The target is a ChlI/MoxR AAA lid domain-containing protein from bacteria, and the binder is an antibody Fv with a heavy chain (HC) and a light chain (LC).

Target sequence: MTVEDSVLDYVVRIAAESRRSPDLILGASPRAAVHLLRAAKAAAAIDGRDFVTPDDVKSLATPTLRHRLVLKAEAEIEGLDADAVCKRVLARLDVPR

Starting antibody, each chain numbered sequentially from its first residue: VH: EVQLVQSGAEVKKPGESLRISCKGSGYTFTSYFIEWVRQMPGKGLEWMGDIVLSESDITYSPSFQGHVTISADKSISTAYLQWSSLKASDTAMYYCARLDLGESLEAHYWGQGTLVTVSS VL: DIVMTQTPLSLPVTPGEPASISCKSSQSLYYEILSENALTWYLQKPGQSPQLLIYWDSDRASGVPDRFSGSGSGTDFTLKISRVEAEDVGVYYCQNDYDDPLTFGQGTKLEIK

This is the structural model for those sequences.
Amino acid sequence: MTVEDSVLDYVVRIAAESRRSPDLILGASPRAAVHLLRAAKAAAAIDGRDFVTPDDVKSLATPTLRHRLVLKAEAEIEGLDADAVCKRVLARLDVPR
Amino acid sequence: EVQLVQSGAEVKKPGESLRISCKGSGYTFTSYFIEWVRQMPGKGLEWMGDIVLSESDITYSPSFQGHVTISADKSISTAYLQWSSLKASDTAMYYCARLDLGESLEAHYWGQGTLVTVSS
Amino acid sequence: DIVMTQTPLSLPVTPGEPASISCKSSQSLYYEILSENALTWYLQKPGQSPQLLIYWDSDRASGVPDRFSGSGSGTDFTLKISRVEAEDVGVYYCQNDYDDPLTFGQGTKLEIK
Repeated sequence: MTVEDSVLDYVVRIAAESRRSPDLILGASPRAAVHLLRAAKAAAAIDGRDFVTPDDVKSLATPTLRHRLVLKAEAEIEGLDADAVCKRVLARLDVPR
Repeated sequence: EVQLVQSGAEVKKPGESLRISCKGSGYTFTSYFIEWVRQMPGKGLEWMGDIVLSESDITYSPSFQGHVTISADKSISTAYLQWSSLKASDTAMYYCARLDLGESLEAHYWGQGTLVTVSS
Repeated sequence: DIVMTQTPLSLPVTPGEPASISCKSSQSLYYEILSENALTWYLQKPGQSPQLLIYWDSDRASGVPDRFSGSGSGTDFTLKISRVEAEDVGVYYCQNDYDDPLTFGQGTKLEIK
């Protein structure tokens, strides 16, 4: 399964950006980046491809990360959940081509 | 080839400062996580924390928060572990490690270790 | 923090005989979207840095002989060596790969009788 360097960088940046989120006590670990990439590889294989795309990573970020984030009380009072925070993290990043 | 080369062994006295290094080569250093692991003499492995070099994002284990400083200089592909005031209890082997996120998720690269001895 | 508990802590084995090491986690390491356990095994041979043996509970790292096998369910994991060789001497560690802090088990020292 082929993964371009730009896609690897995108995976790393998603995890890192989550760790800088103002909505989270605890963001995604380096292991969460490994898990996200493994999920994206599985998605590509199911789709009959031998390469991973940025869209594979983006589409799997929320389901991969939703159980690994710890929200701040302020964010929970505001009505945010882990999925909403994941979407905010993704929106702050440029998707590689 | 991916390599992590750590700085040499250190013998220090309590109260002294110290910075040890982990230099990466054979890959784009800033796109990966560098983790630090302590092994006290005769004891097991302890995860200390990590750094995302491209983003300067640092995570500490609660046991080490406030006791050490993790940092990096991405211009020379080097991560650092630093103490402002060493204690005898800091005597240990310190490893850096990198998780390979490429096509081979099974690869972990470990430095050779830096022995730090703190004694009066 | 996820607590990782290994048994036994010391494992003397006769060469050619099987060995089995247990690792239990204080919470599930099961990653549902992948249907995989986020559990890693390392071997630290005397005087060496740790080396990866098994990742994702059962996947052997590159260059690891097939006499090593991992298995487990959610919280209970086992590393098996079908026939112990002299080169297998060292300390075996399991590690939580599920979430920070990435805690290690206490280690199991494998020795030749």

Every structure and every effect on binding described here was computed from modelled interfaces; nothing was measured in an experiment.

Problem: Y31 sits in CDR-L1. What happens when the edit LC Y31E trades its aromatic ring for a carboxylate?

Solution: This design is predicted to improve binding by a large margin, and E31 enters the template. Y31 packs on the target's H35 and T64. E31 still packs on H35, adds an H-bond to it and forms a salt bridge with R68. A likely reason is charge: glutamate is negative and R68 is positive, while tyrosine is neutral.

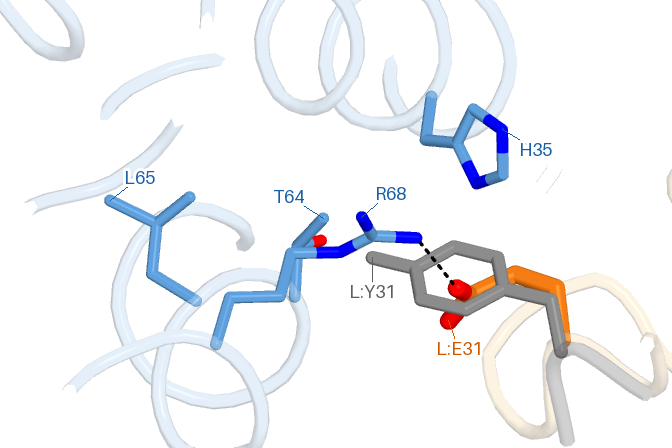
Close-up of LC Y31E, with the old side chain in gray, the new one in orange and the target's H35, T64, L65 and R68 in blue. These views use one predicted model apiece and draw its polar contacts as dashes; the discussion ignores those that don't recur across predictions.

Problem: Y98 is in CDR-L3. Does a larger aromatic help there, as in LC Y98W?

Solution: The edit is predicted to leave binding about where it was, so the template keeps Y98. W98 gains packing on the target's H35. The H-bond to R68 is there before and after, and it comes from the binder's backbone, which may be why the side chain matters little in this swap.

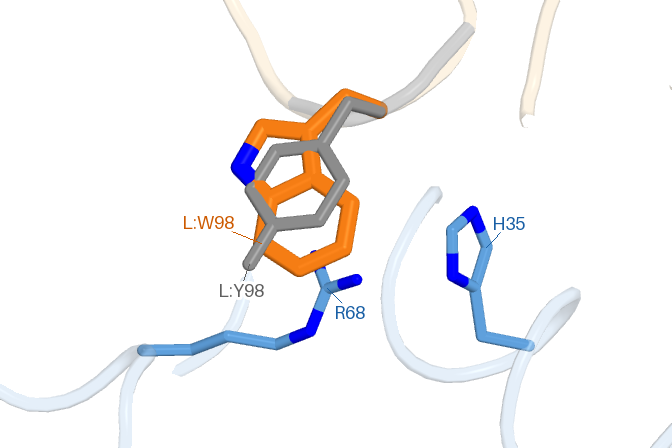
Close-up of LC Y98W with the target's H35 and R68.

Problem: Two edits arrive together, each changing a side chain by one carbon: HC D50E in CDR-H2 and LC I33V in CDR-L1. What does the pair do?

Solution: The pair is predicted to improve binding, and both edits join the template. D50 only grazes the target's P30, while the longer E50 grazes P30 and R31. I33 packs on A39, L60 and P63; V33 gives up L60 and picks up T64. Both positions stay in contact, and this design alone can't say which edit matters.

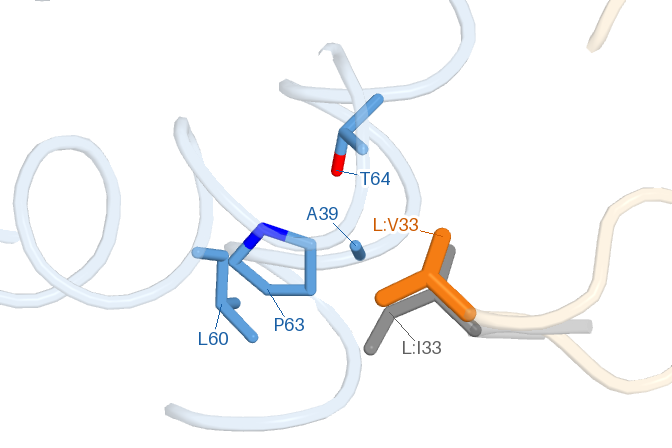
Close-up of LC I33V with the target's A39, L60, P63 and T64.

Problem: What if LC E31D shortens the new acid in CDR-L1 while LC D99Y removes another acid from CDR-L3?

Solution: Together they are predicted to impair binding, and the template is kept. E31 holds H35 and R68, but D31 just brushes R68. D99 has an H-bond to S29 and a salt bridge with R68, whereas Y99 makes only slight contact with H67. The likely cost is negative charge near the positive R68, though the two edits are not separated.

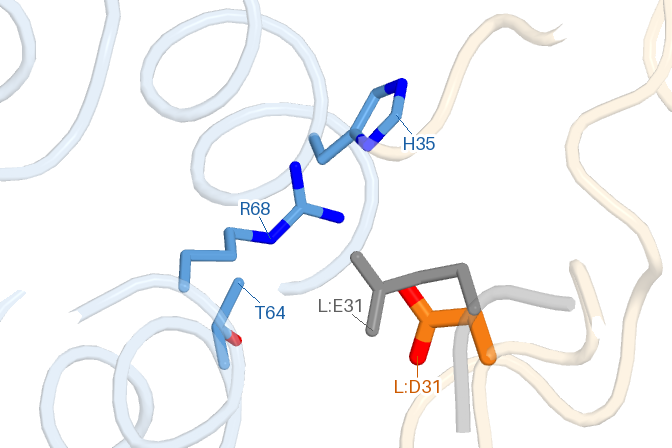
Close-up of LC E31D with the target's H35, T64 and R68.

Problem: Four edits come at once: HC E50D and HC E55V in CDR-H2, with LC E31D and LC V33N in CDR-L1. Can the interface absorb them?

Solution: This design is predicted to impair binding severely, and the template stands. V55 packs on the target's R13 but loses E55's packing on A16 and its salt bridge with R20, as expected when a neutral side chain replaces an acid. D50 loses touch with R31. D31 keeps the salt bridge with R68 but not the contacts with H35. N33 gains H-bonds to T64 and to the backbone of P63, yet drops A39. The blame can't be divided among the four.

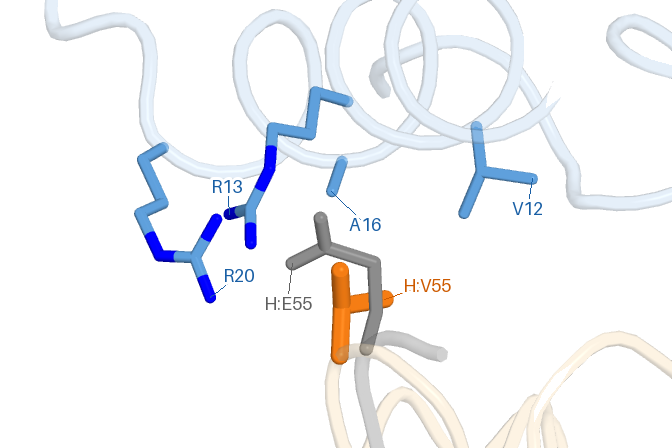
Close-up of HC E55V with the target's V12, R13, A16 and R20.

Problem: What follows from HC S54T in CDR-H2, HC E103G in CDR-H3, LC W56H in CDR-L2 and LC D100N in CDR-L3?

Solution: Binding is again predicted to be impaired severely, and none of the four is kept. N100 packs on the target's S29 as D100 does, and adds an H-bond to it. H56 keeps R38 but loses H35, perhaps because histidine is smaller than tryptophan. T54 loses a faint contact with D9 and V12, and G103 stays at the margin of K41, as E103 does. The unedited HC E55 also lets go of A16 and R20, which the edits don't obviously explain.

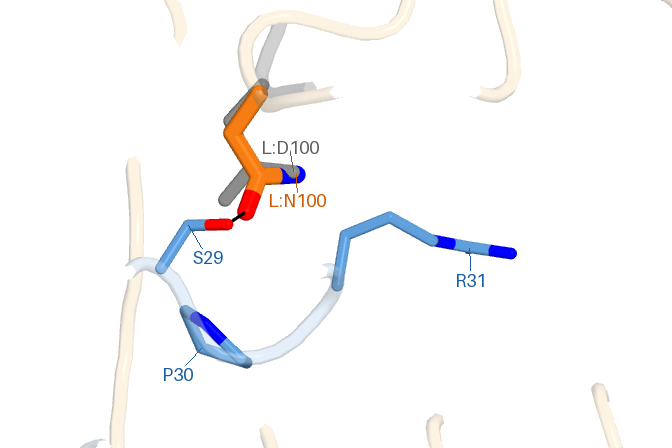
Close-up of LC D100N with the target's S29, P30 and R31.

Problem: HC L101V in CDR-H3, LC E31I and LC L34T in CDR-L1, and LC D59N in CDR-L2 remove two acids and trim two leucine-sized side chains. How much does that cost?

Solution: Overall, no real change in binding is predicted, and the template carries on without these edits. I31 still packs on the target's H35 but loses the salt bridge with R68. N59 loses its own with R38, T34 no longer packs on R38, and V101 swaps packing on V34 for a backbone H-bond to K41. Elsewhere, HC E106 gains a salt bridge with R31, which may offset some of the lost charge pairing. The result also warns against treating E31 as indispensable.

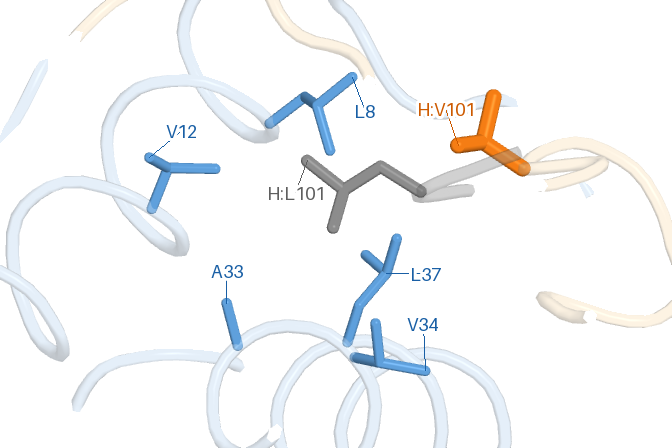
Close-up of HC L101V with the target's L8, V12, A33, V34 and L37.

Problem: HC E55R in CDR-H2 reverses a charge. It comes with HC L101D in CDR-H3, LC A38M in CDR-L1 and LC Y98H in CDR-L3. Does the new charge find a partner?

Solution: It does, but the design is predicted to impair binding severely, and the template is unchanged. R55 forms a salt bridge with the target's D9, yet loses R20 and sits close to R13, a like charge that probably repels it. D101 loses its packing on V34, M38 gains packing on H35, and H98 keeps its backbone H-bond to R68. LC E36 also loses its salt bridge with R38. No single edit can be held responsible.

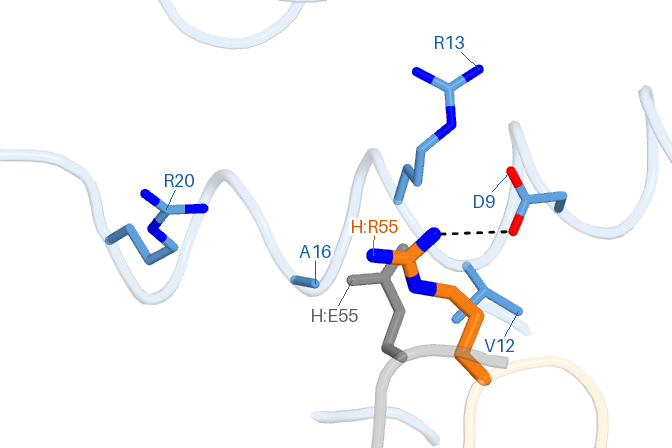
Close-up of HC E55R with the target's D9, V12, R13, A16 and R20.

Problem: T28 lies in CDR-H1, near the edge of the interface. Can a big aromatic, HC T28Y, reach further?

Solution: The edit makes almost no predicted difference to binding, and T28 stays. T28 has only a slight contact with the target's D5, and Y28 has no lasting contact at all. With so little at stake before or after, a flat result is unsurprising.

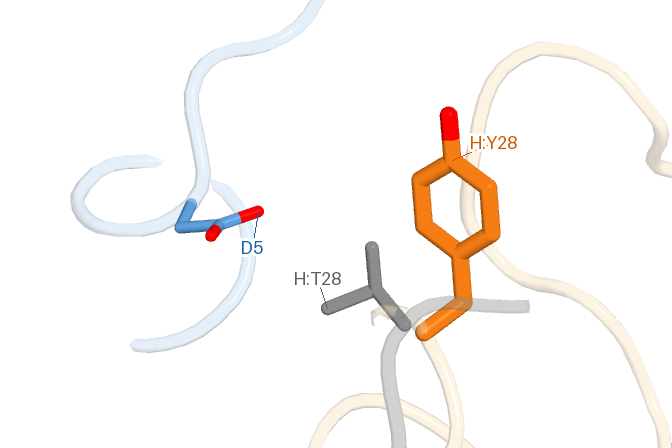
Close-up of HC T28Y with the target's D5.

Problem: L105 is in CDR-H3. Is its greasy side chain needed, or will the larger, more polar tyrosine of HC L105Y do?

Solution: Predicted binding hardly moves, and the template keeps L105. L105 packs on the target's V34, while Y105 settles on nothing. The contacts suggest a loss that the prediction doesn't register, so this packing probably contributes little.

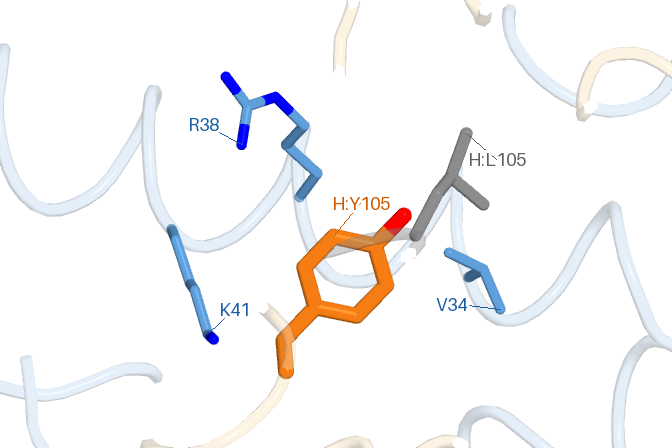
Close-up of HC L105Y, with the old binder laid onto the new pose, and the target's V34, R38 and K41.

Problem: Does HC L105Y fare differently alongside HC V52I, which adds a carbon in CDR-H2?

Solution: No, binding is predicted to stay level, and neither edit is adopted. V52 packs on the target's P30, and the larger I52 reaches V12 as well. Y105 again loses V34. The extra packing from I52 is evidently too small to show, at least in this pairing.

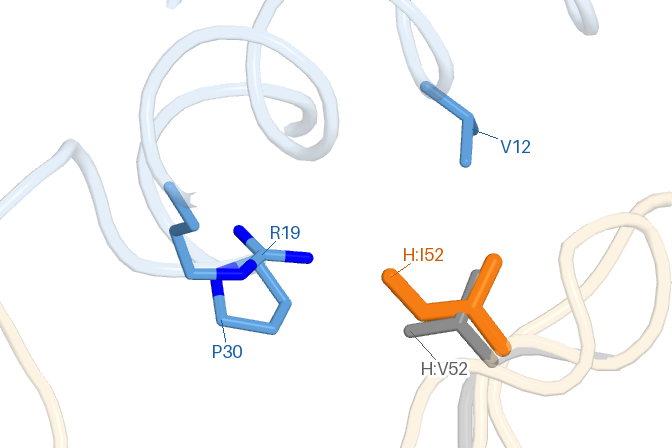
Close-up of HC V52I with the target's V12, R19 and P30.

Problem: F33 in CDR-H1 faces nonpolar target residues. Must it be aromatic, or does HC F33M serve?

Solution: The design is predicted to bind about as well as the template, which keeps F33. F33 packs on the target's P30 and V34, and M33 holds only P30. Methionine is also large and nonpolar, which may be enough here.

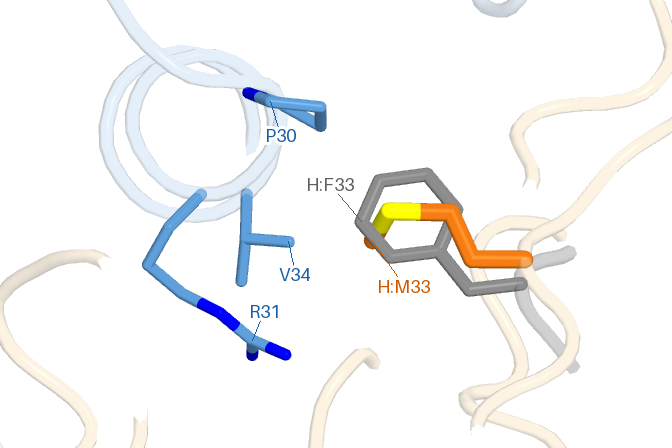
Close-up of HC F33M with the target's P30, R31 and V34.

Problem: E103 in CDR-H3 lies near a lysine. Does the shorter acid of HC E103D make a better partner?

Solution: No meaningful change in binding is predicted, and E103 remains. E103 lightly touches the target's K41, while D103 forms an H-bond to it through the binder's backbone. The side chain's charge is the same in both, which fits the flat result.

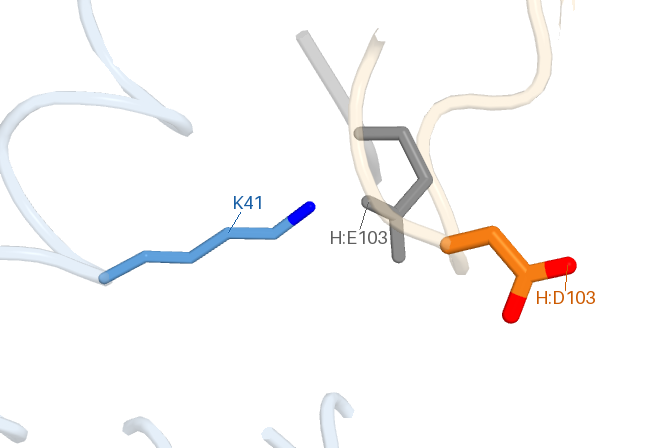
Close-up of HC E103D, with the old binder laid onto the new pose, and the target's K41.

Problem: What does HC L101Q do, putting a polar side chain at a nonpolar spot in CDR-H3?

Solution: Very little: predicted binding is about the same, and L101 is retained. L101 packs on the target's V34, and Q101 has no steady contact. As at L105, losing this one packing contact seems to be affordable.

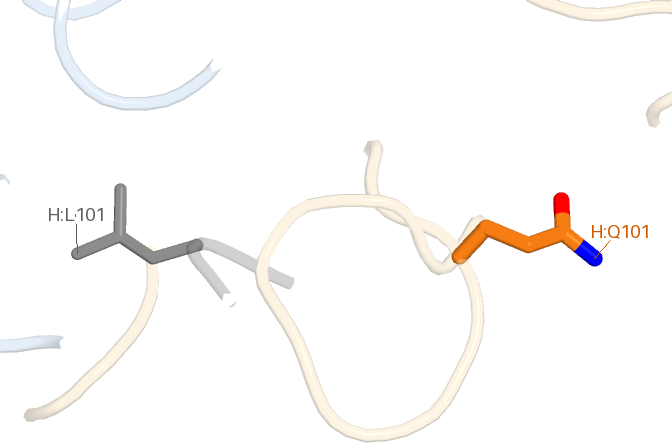
Close-up of HC L101Q, with the old binder laid onto the new pose and no target residue near enough to be drawn.

Problem: D57 in CDR-H2 pairs with an arginine. Does one more carbon, HC D57E, change anything?

Solution: It is predicted to improve binding, and E57 enters the template. D57 has a salt bridge with the target's R19; E57 keeps it and packs on R19 too, as a longer side chain plausibly can. Nearby, HC T28 and S31 gain H-bonds to D5 and D9, while F33 loses V34.

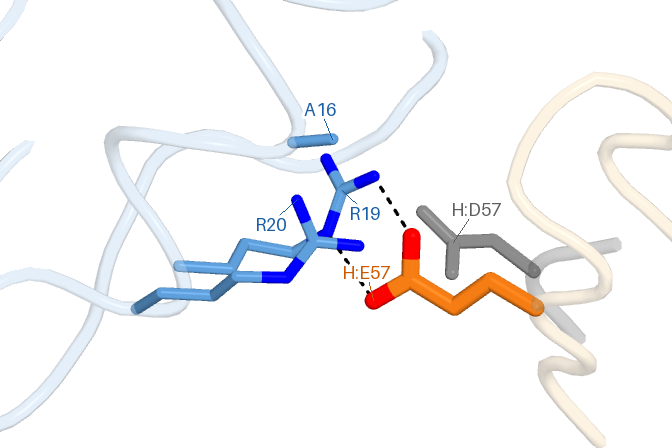
Close-up of HC D57E with the target's A16, R19 and R20.

Problem: E50 in CDR-H2 came in with a partner. What does HC E50D do when it is reversed alone?

Solution: Binding is predicted to be impaired severely, so E50 stays. E50 packs on the target's P30, and D50 has no steady contact. Charge is unchanged, so length is the likely issue. E57 gains a salt bridge with R20, but that doesn't make up for the loss.

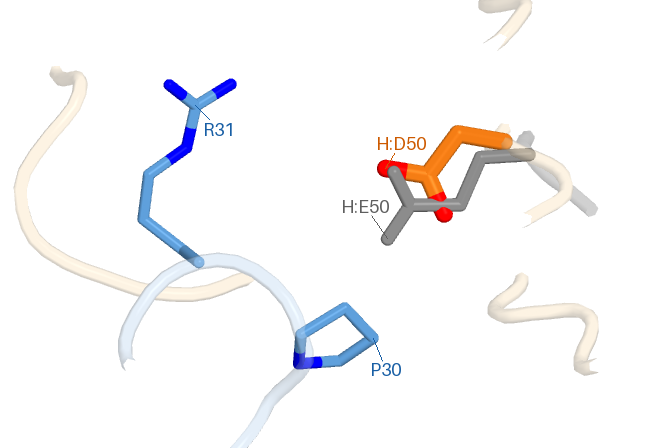
Close-up of HC E50D with the target's P30 and R31.

Problem: Four edits come together: HC S31V in CDR-H1, HC E57L in CDR-H2, HC A107Y in CDR-H3 and LC D97T in CDR-L3. Can the heavy chain give up the acid at 57?

Solution: The set is predicted to improve binding, and all four edits are carried forward. L57 loses the salt bridge with the target's R19 but packs on both R19 and P30, a nonpolar neighbour that suits leucine. V31 keeps L8 and loses its H-bond to D9. Y107 scarcely meets R31, while T97 packs on R31 and keeps its backbone H-bond to H35. The gain belongs to the group.

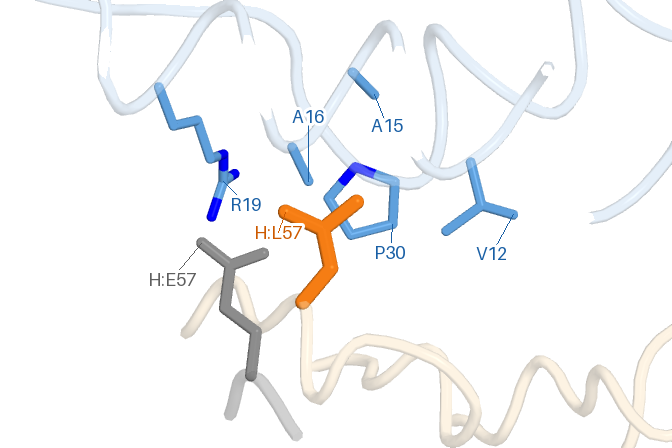
Close-up of HC E57L with the target's V12, A15, A16, R19 and P30.

That four-edit design is the best overall, with predicted binding far better than the start: VH: EVQLVQSGAEVKKPGESLRISCKGSGYTFTVYFIEWVRQMPGKGLEWMGEIVLSESLITYSPSFQGHVTISADKSISTAYLQWSSLKASDTAMYYCARLDLGESLEYHYWGQGTLVTVSS VL: DIVMTQTPLSLPVTPGEPASISCKSSQSLYEEVLSENALTWYLQKPGQSPQLLIYWDSDRASGVPDRFSGSGSGTDFTLKISRVEAEDVGVYYCQNTYDDPLTFGQGTKLEIK

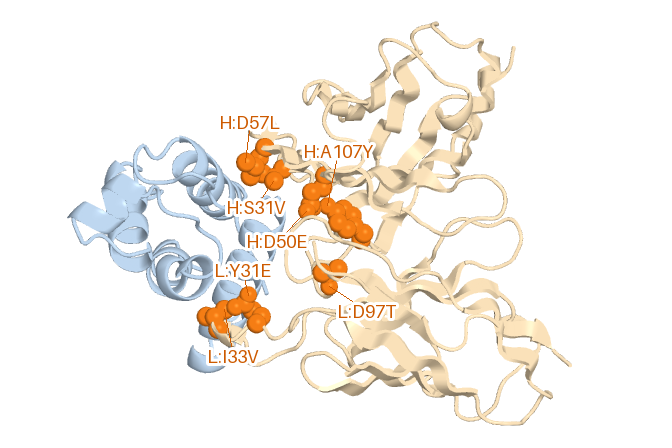
The whole complex, with the target in pale blue, the binder in pale orange and the side chains that differ from the start as orange spheres.

What does this target want from a binder? On the heavy chain, the predictions favor a long acid at 50, the clearest lesson here, since shortening it alone is costly. Position 57 wants length to pack on R19: glutamate beats aspartate, and leucine works within a winning group. F33 and V52 cover the nonpolar patch around V12, P30 and V34, though methionine and isoleucine look equally acceptable. Keeping E55 is prudent, because valine and arginine there appear only in designs that fare badly, but neither was tried alone.

On the light chain, the predictions favor glutamate over tyrosine at 31, beside H35 and R68, with the caution that isoleucine passes within a neutral group. A small nonpolar residue at 33 suits A39 and P63. Keeping W56 on H35 and R38, and D99 near R68, is sensible but not proven by any single edit.

Avoid shortening E50, and be wary of placing positive charge near R13 or stripping acids from around R68. Expect little from swaps at HC 28 or 105, or from L101Q and E103D.